# Fitting a helical minibinder to a bacterial peroxidase

This site on a bacterial peroxidase poses a problem of mixed chemistry. Its helices display aliphatic and aromatic side chains, with polar and charged groups around them. A binder has to cover the oily surface without crowding it, and any polar group it takes away from water needs a new partner.

The target sequence is: MVSALQADYRTAPITEPERVMLDYVAQLTCDATRITPQDHARLHEVGFDDQAILQITLIASWFNYINRVADALGVGRD

The starting binder, 72 residues long, is: SEIYEAFERIVEEAKSRSEAISKLADKANEIFLNALLKIAREGSPESLEEAFRIAEEALSAFDNAIIEVLNQ

Predicted structure:
């Protein structure tokens, strides 16, 4: 997901806020322990307020939740 | 389309394990991606709240549908 998402949005005609947001989502997916206050400052700079950052973070986390559930429960059944 | 292709690759790997569960994941993840893009593109308080509500509904529908699959 991370590398494919980076390839897609980096080559697509997307706006600066979309790119900054998708970069944040990709980092959160890859390694959330590397998110810093500077990452939030970058989101603010392109127009996201604290409520938007929270909601983006929650939706991205739900995406990761969905994938883990699907991987764990999607093992073949006899 | 290109953004959807990245998400579809992740979902395709999940599909190889269970078709029913993979289809539920596909639907939820597509809605999550569209909600994220809506938040980034529109930027109004109303559009942010609507995108989040739609994502919450997709999460709840996924949970309920998974429970039904496991009970069969």
């Amino acid at each position: 997901m991370v590398s494919a998402l980076q390839a897609d949005y980096r080559t697509a005609p997307i706006t600066e806020p979309e790119r900054v947001m998708l970069d944040y989502v990709a980092q959160l997916t890859c390694d959330a322990t590397r998110i810093t206050p500077q990452d939030h400052a970058r989101l603010h700079e392109v127009g996201f307020d604290d409520q938007a950052i929270l909601q983006i973070t929650l939706i991205a986390s739900w995406f990761n939740y969905i994938n883990r559930v699907a991987d764990a429960l999607g093992v073949g059944r006899d | 389309s290109e953004i959807y292709e990245a998400f579809e690759r992740i979902v395709e790997e999940a599909k190889s394990r269970s078709e029913a569960i993979s289809k539920l994941a596909d639907k939820a993840n597509e809605i999550f991606l569209n909600a994220l893009l809506k938040i980034a593109r529109e930027g109004s308080p109303e559009s942010l709240e609507e995108a989040f509500r739609i994502a919450e509904e997709a999460l709840s529908a996924f949970d309920n549908a998974i429970i039904e699959v496991l009970n069969q």

The binder has three helices and meets the target with the second and third. All structures here come from modelling, and all outcomes from scoring those models rather than from measurement. Each step makes an edit to the incumbent, the best binder so far, so the residue named in an edit always belongs to the binder.

## Step 1: p.Ala40Asn

With p.Ala40Asn in helix 2, the design is predicted to bind far more weakly. The alanine's methyl group rests against target Glu18, Met21 and Phe48, whereas the asparagine variant cannot be placed reliably on the target. A larger, polar amide probably suits this close, partly oily spot poorly. The starting design remains the incumbent.

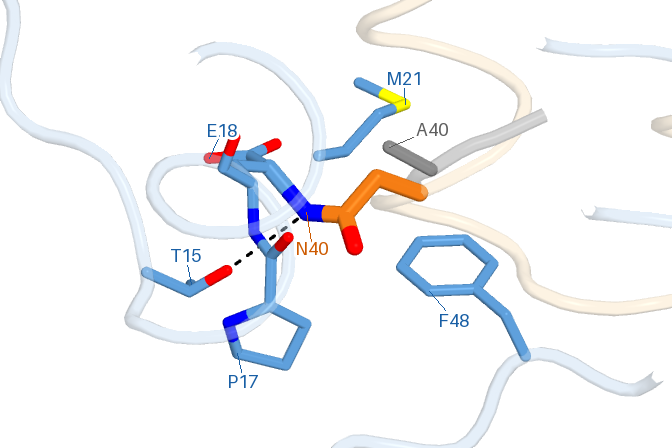
The p.Ala40Asn edit, with the old side chain in gray, the new one in orange, and target residues including Glu18, Met21 and Phe48 in blue. Throughout, dashed lines are the polar contacts of just the one model drawn; the text goes by what most predictions agree on, which may be fewer bonds.

## Step 2: p.Phe32Ile

The helix 2 edit p.Phe32Ile is predicted to be harmful and is dropped. The phenylalanine spans a hydrophobic patch formed by target Ile59, Trp62, Phe63 and Ile66, and the variant yields no dependable arrangement to compare with it. Isoleucine is also oily, but being shorter and branched next to the backbone, it may lack the necessary reach.

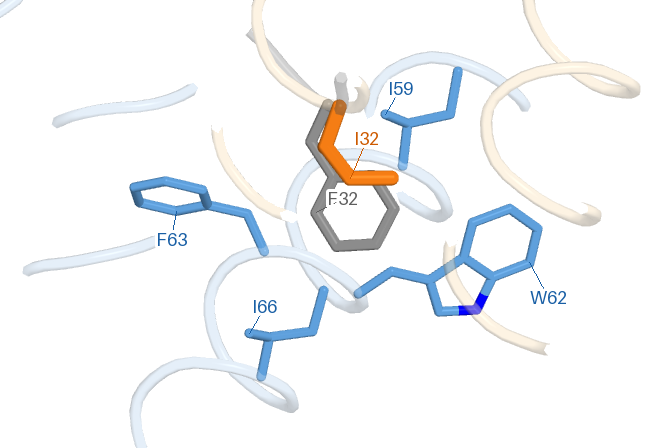
The p.Phe32Ile edit among target Ile59, Trp62, Phe63 and Ile66.

## Step 3: p.Phe62Leu

In helix 3, p.Phe62Leu is far inferior by the score. The original ring lies against target Tyr65, Ile66 and Val69, and with leucine the binder's placement becomes uncertain. Hydrophobicity alone seems insufficient here, perhaps because leucine cannot cover the same surface as a broad, flat ring. Phenylalanine stays.

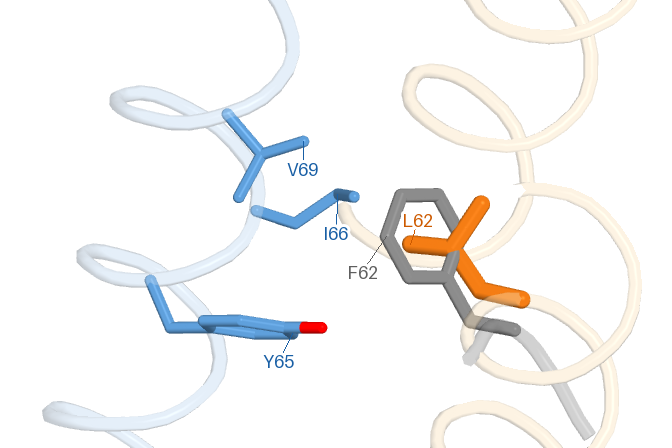
Target Tyr65, Ile66 and Val69 around p.Phe62Leu.

## Step 4: p.Glu2Gln

The edit p.Glu2Gln is predicted to be harmless, though it offers no gain and is not kept. Neither side chain makes lasting contact with the target from this helix 1 position, which may be why removing the charge matters little. Elsewhere, binder Arg41 loses its close packing against target Glu18, at no evident cost.

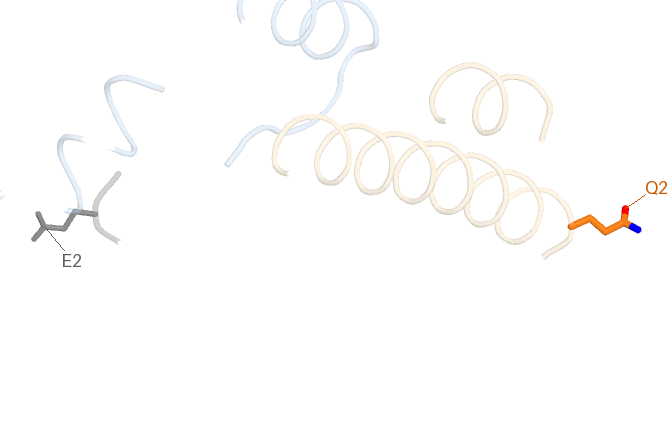
The p.Glu2Gln edit, with the old binder superimposed on the new pose and no target residue near enough to draw.

## Step 5: p.Phe52His

The helix 3 variant p.Phe52His is predicted to bind much more weakly and is discarded. The phenylalanine nestles among target Gln55, Leu58, Ile59 and Trp62, while histidine gives no trustworthy complex. Histidine keeps a ring, but a smaller one whose nitrogens need hydrogen-bond partners, and these mostly nonpolar surroundings probably offer too little in exchange for water.

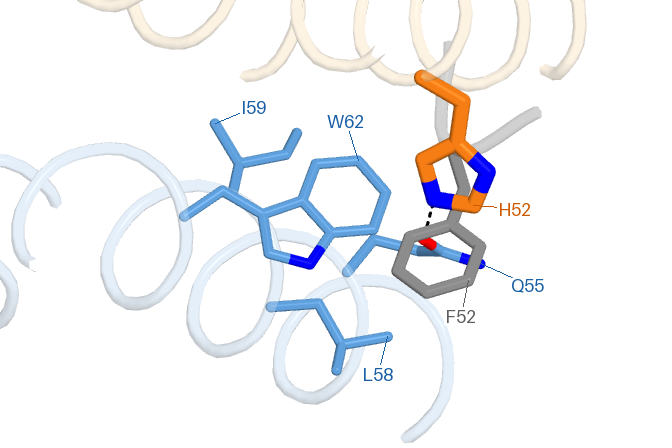
The p.Phe52His edit beside target Gln55, Leu58, Ile59 and Trp62.

## Step 6: p.Glu5Arg

Reversing a charge with p.Glu5Arg leaves the score about level, and the incumbent stands. This helix 1 position has no consistent target partner as either glutamate or arginine. Both side chains presumably remain in water, where either charge is comfortable.

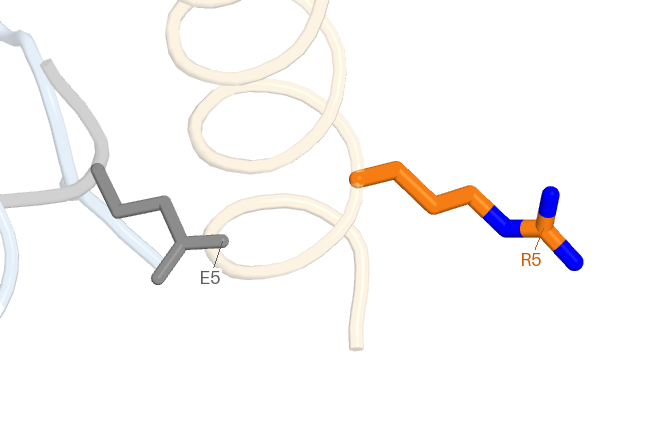
The p.Glu5Arg edit, with the old binder overlaid on the new pose and the target too distant to appear.

## Step 7: p.Asn29Arg

With p.Asn29Arg in helix 2, the design is predicted to bind far more tightly and becomes the incumbent. Like the asparagine, the arginine touches target Phe63 and hydrogen-bonds to target Asn67. Its long carbon stem and hydrogen-donating tip may serve this oily and polar pairing better.

The partners are unchanged, however, so they do not explain the size of the gain, and other contacts shift too. Binder Ala14 now meets target Leu73, and binder Ile21 trades target Ala70 for Val75. Binder Ser18 and Leu48 lose touch with target Gly74 and Gln51, respectively.

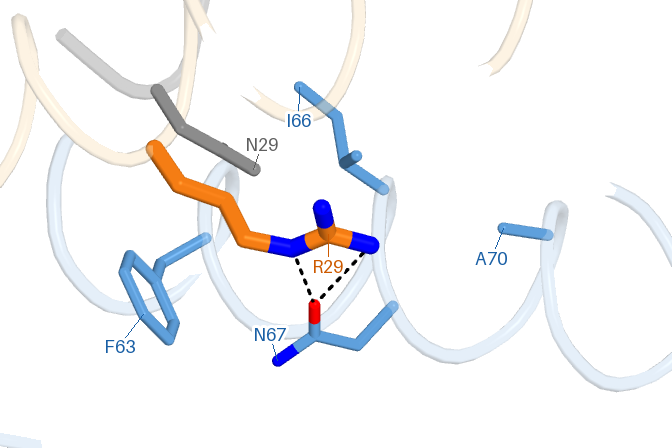
The p.Asn29Arg edit with target Phe63, Ile66, Asn67 and Ala70.

## Step 8: p.Leu33Val

Against the new incumbent, p.Leu33Val is far inferior by the score and is rejected. Both side chains reach from helix 2 to target Leu5, in a loop, so the contacts do not account for the loss. Valine's shorter reach and weaker preference for helices are possible causes.

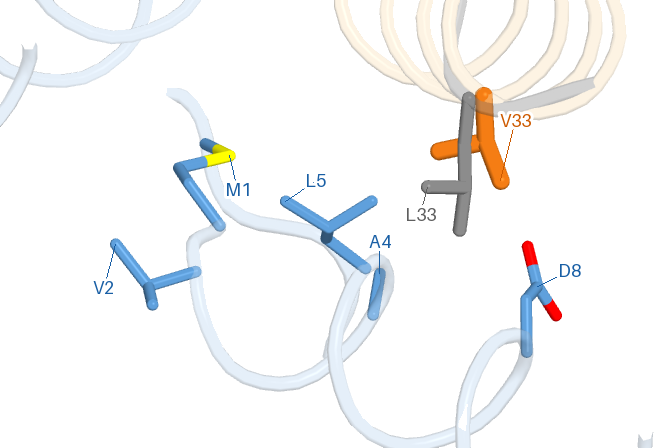
The p.Leu33Val edit near target Leu5 and its neighbours Met1, Val2, Ala4 and Asp8.

## Step 9: p.Ala40Pro

The edit p.Ala40Pro is predicted to be very harmful, and alanine stays. Proline preserves the contacts with target Glu18, Met21 and Phe48, and binder Ser18 even gains one with target Val75. The cause may instead lie in the backbone, since proline lacks an amide hydrogen and its ring can distort the end of helix 2.

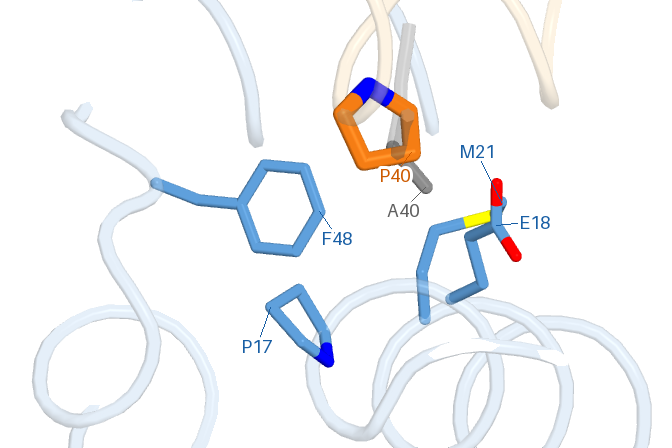
Target Pro17, Glu18, Met21 and Phe48 around p.Ala40Pro.

## Step 10: p.Ile39Leu

The helix 2 variant p.Ile39Leu is predicted to bind far more weakly and is set aside. The incumbent's isoleucine leans on target Ile56, whereas leucine meets target Gln55 instead. The two side chains are isomers, so the likely issue is shape: moving the branch exchanges a hydrophobic partner for a more polar one.

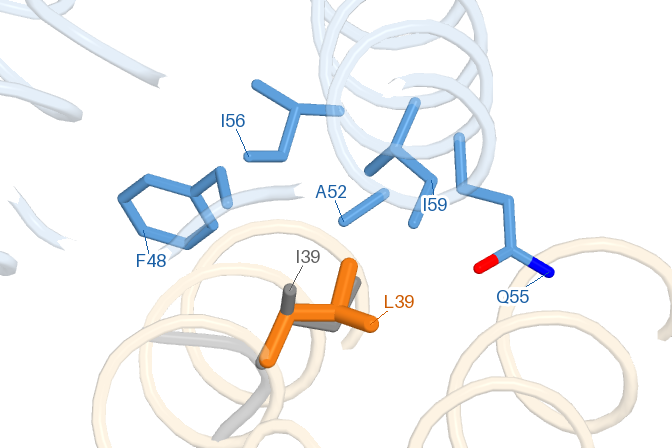
The p.Ile39Leu edit among target Phe48, Ala52, Gln55, Ile56 and Ile59.

## Step 11: p.Asn34Asp

Predicted binding is essentially unchanged by p.Asn34Asp, which is not carried forward. Although the position lies in helix 2, neither residue engages the target persistently. Even an interface helix has positions outside the contact surface, and this one apparently tolerates a negative charge.

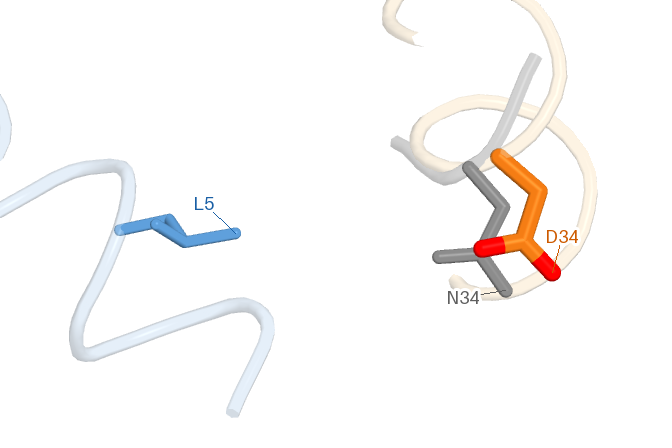
The p.Asn34Asp edit, shown with target Leu5.

## Step 12: p.Leu37Pro

By the score, p.Leu37Pro is greatly inferior, so leucine is retained. It only grazes target Glu18 and Met21, yet the proline variant has no convincing bound arrangement. Such light contacts seem unlikely to matter so much. More plausibly, proline disrupts helix 2 and displaces the interface residues on either side.

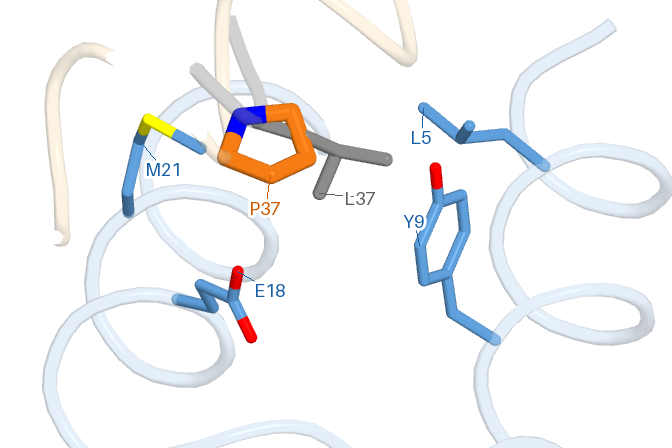
The p.Leu37Pro edit near target Leu5, Tyr9, Glu18 and Met21.

## Step 13: p.Phe32Ala

The edit p.Phe32Ala is predicted to be severely harmful and is dropped. It removes the ring that covers target Ile59, Trp62, Phe63 and Ile66, and the modelled binder no longer settles reliably on the site. A lone methyl group would probably leave a cavity in the middle of the interface.

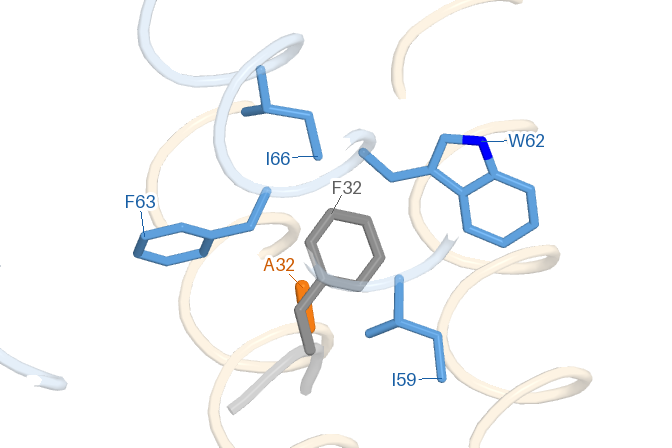
Target Ile59, Trp62, Phe63 and Ile66 surrounding p.Phe32Ala.

## Step 14: p.Ile21Val

With p.Ile21Val, early in helix 2, the design is predicted to bind more weakly, and the incumbent holds. Both residues touch target Val75, so no lost partner explains the result. Valine is one carbon smaller and may simply bury less oily surface.

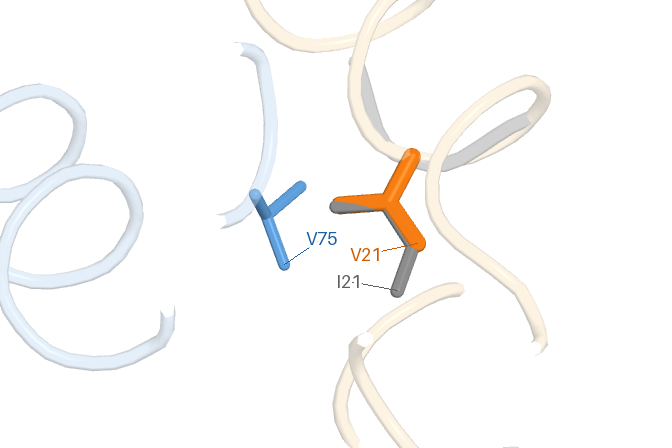
The p.Ile21Val edit next to target Val75.

## Step 15: p.Leu36Phe

The helix 2 edit p.Leu36Phe is far inferior by the score and is not kept. Leucine fits between target Met21, Ile56 and Ile59, while the phenylalanine variant's position on the target is unresolved. The space is probably too tight for a rigid ring, however well its oily character matches.

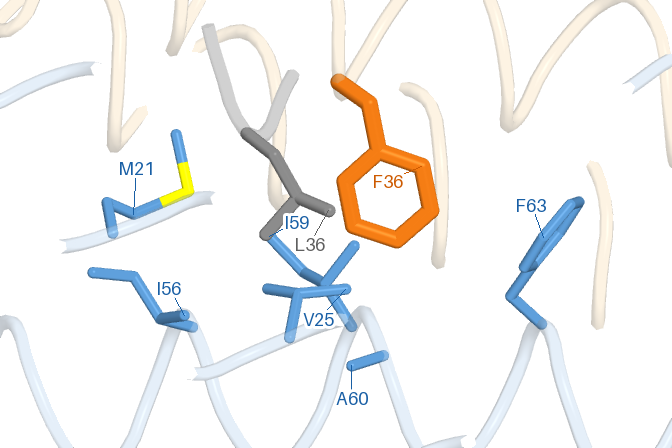
The p.Leu36Phe edit amid target residues including Met21, Val25, Ile56 and Ile59.

## Step 16: p.Leu48Arg

The edit p.Leu48Arg, early in helix 3, is predicted to be helpful and joins Arg29 in the incumbent. The leucine only brushes target Ala52 and Gln55. Arginine lies against Ala52, donates a hydrogen bond to the backbone of target Gly47 and forms a salt bridge with target Asp49. Binder Glu49 also gains a hydrogen bond to target Gln55.

The gain plausibly comes from replacing an underused oily group with a long, positive side chain that complements this acidic loop.

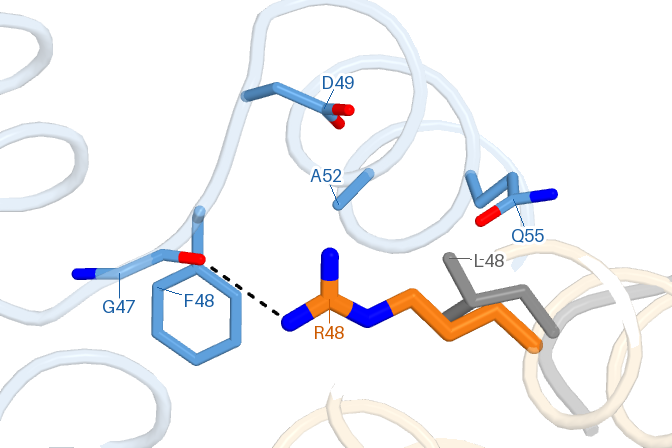
The p.Leu48Arg edit with target Gly47, Phe48, Asp49, Ala52 and Gln55.

## Step 17: p.Phe32Met

The variant p.Phe32Met is predicted to bind more tightly and becomes the incumbent, keeping both new arginines. Methionine meets the same target residues as the ring: Ile59, Trp62, Phe63 and Ile66. Together with the isoleucine and alanine results, this suggests that the position needs hydrophobic reach, which a flexible chain can supply without being aromatic.

Distant shifts may contribute as well. The backbone of binder Arg17 gains a hydrogen bond to target Asp78, while binder Ser18 loses one to the backbone of target Gly76. Binder Ile21 moves from target Val75 to Ala70 and Leu73.

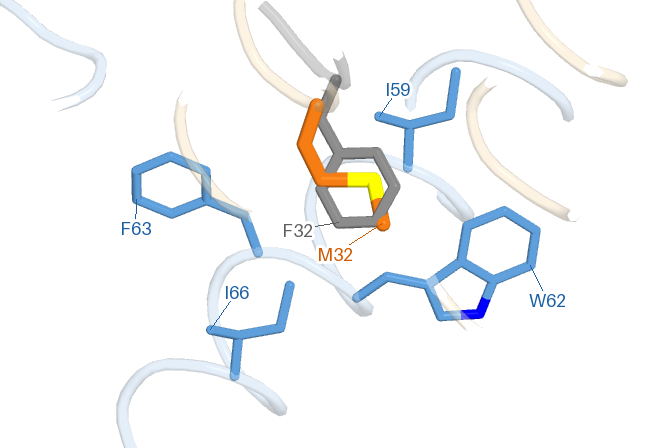
The p.Phe32Met edit against target Ile59, Trp62, Phe63 and Ile66.

## Step 18: p.Ala55Ile

In helix 3, p.Ala55Ile is predicted to be strongly harmful, and alanine remains. Both residues contact target Ile59 and Trp62, so the added bulk finds no new partner. Binder Arg48 swaps its hydrogen bond to the target Gly47 backbone for a renewed salt bridge with target Asp49, and binder Ser18 gains a hydrogen bond to the target Gly74 backbone. These changes do not clearly explain the loss, but crowding of a snug space is a reasonable inference.

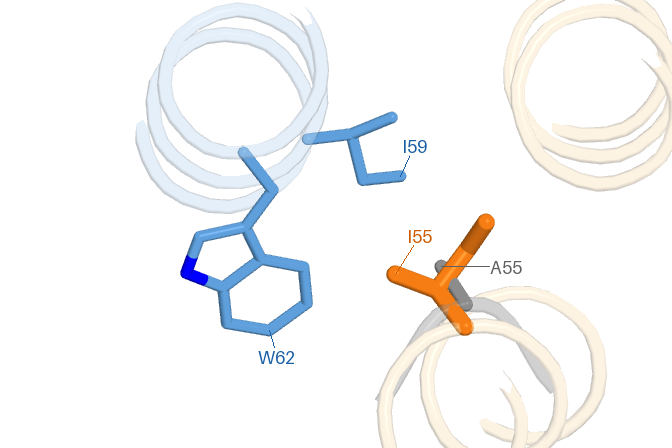
The p.Ala55Ile edit beside target Ile59 and Trp62.

## Step 19: p.Phe62Asp

With p.Phe62Asp, the design is predicted to bind much more weakly, and the incumbent is unchanged. The ring that covers target Tyr65, Ile66 and Val69 is gone, and no credible complex emerges. Like leucine, aspartate lacks that broad surface, and it probably adds the cost of bringing a charge against nonpolar side chains.

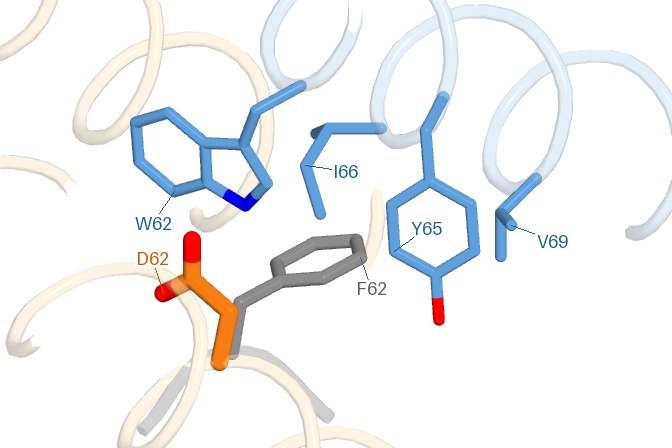
The p.Phe62Asp edit with target Tyr65, Ile66 and Val69.

## The resulting design

The best design overall is: SEIYEAFERIVEEAKSRSEAISKLADKAREIMLNALLKIAREGSPESREEAFRIAEEALSAFDNAIIEVLNQ

It carries p.Asn29Arg/p.Phe32Met/p.Leu48Arg and is predicted to bind far more tightly than the starting binder, through a confidently modelled interface.

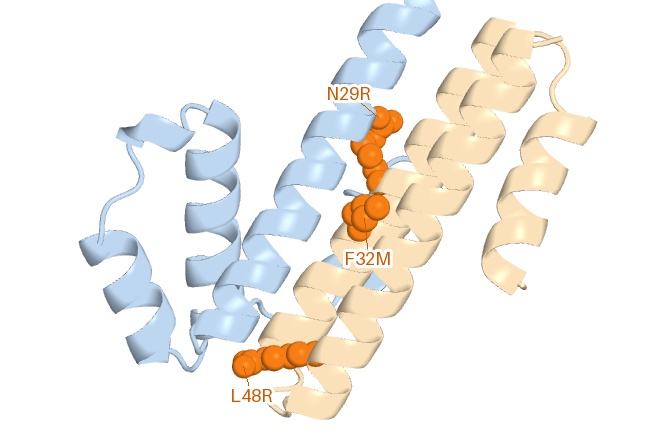
The whole final complex, with the target in pale blue, the binder in pale orange and the side chains that differ from the start as orange spheres.

## What this target wants from a binder

The predictions favor a closely fitted hydrophobic core along the target helix bearing Ile59, Trp62, Phe63 and Ile66. Binder position 32 does best with a long nonpolar side chain, methionine ahead of phenylalanine, while binder positions 52 and 62 favor phenylalanine over the replacements tried. Binder Ile21, Leu33, Leu36 and Ile39 each outperform another oily residue, which points to the importance of size and branching. At binder positions 40 and 55, small alanine is preferred.

Around that core, the predictions favor long side chains that can donate hydrogen bonds: binder Arg29 beside target Phe63 and Asn67, and binder Arg48 at the target's Gly47 loop. The final model retains the hydrogen bond to that loop's backbone but lacks the salt bridge to target Asp49, making the bridge the less certain feature. The charge changes tried at binder positions 2, 5 and 34 make little difference.

The models argue against putting proline in helix 2, shortening the core side chains or making them polar, and adding bulk where leucine or alanine already fits.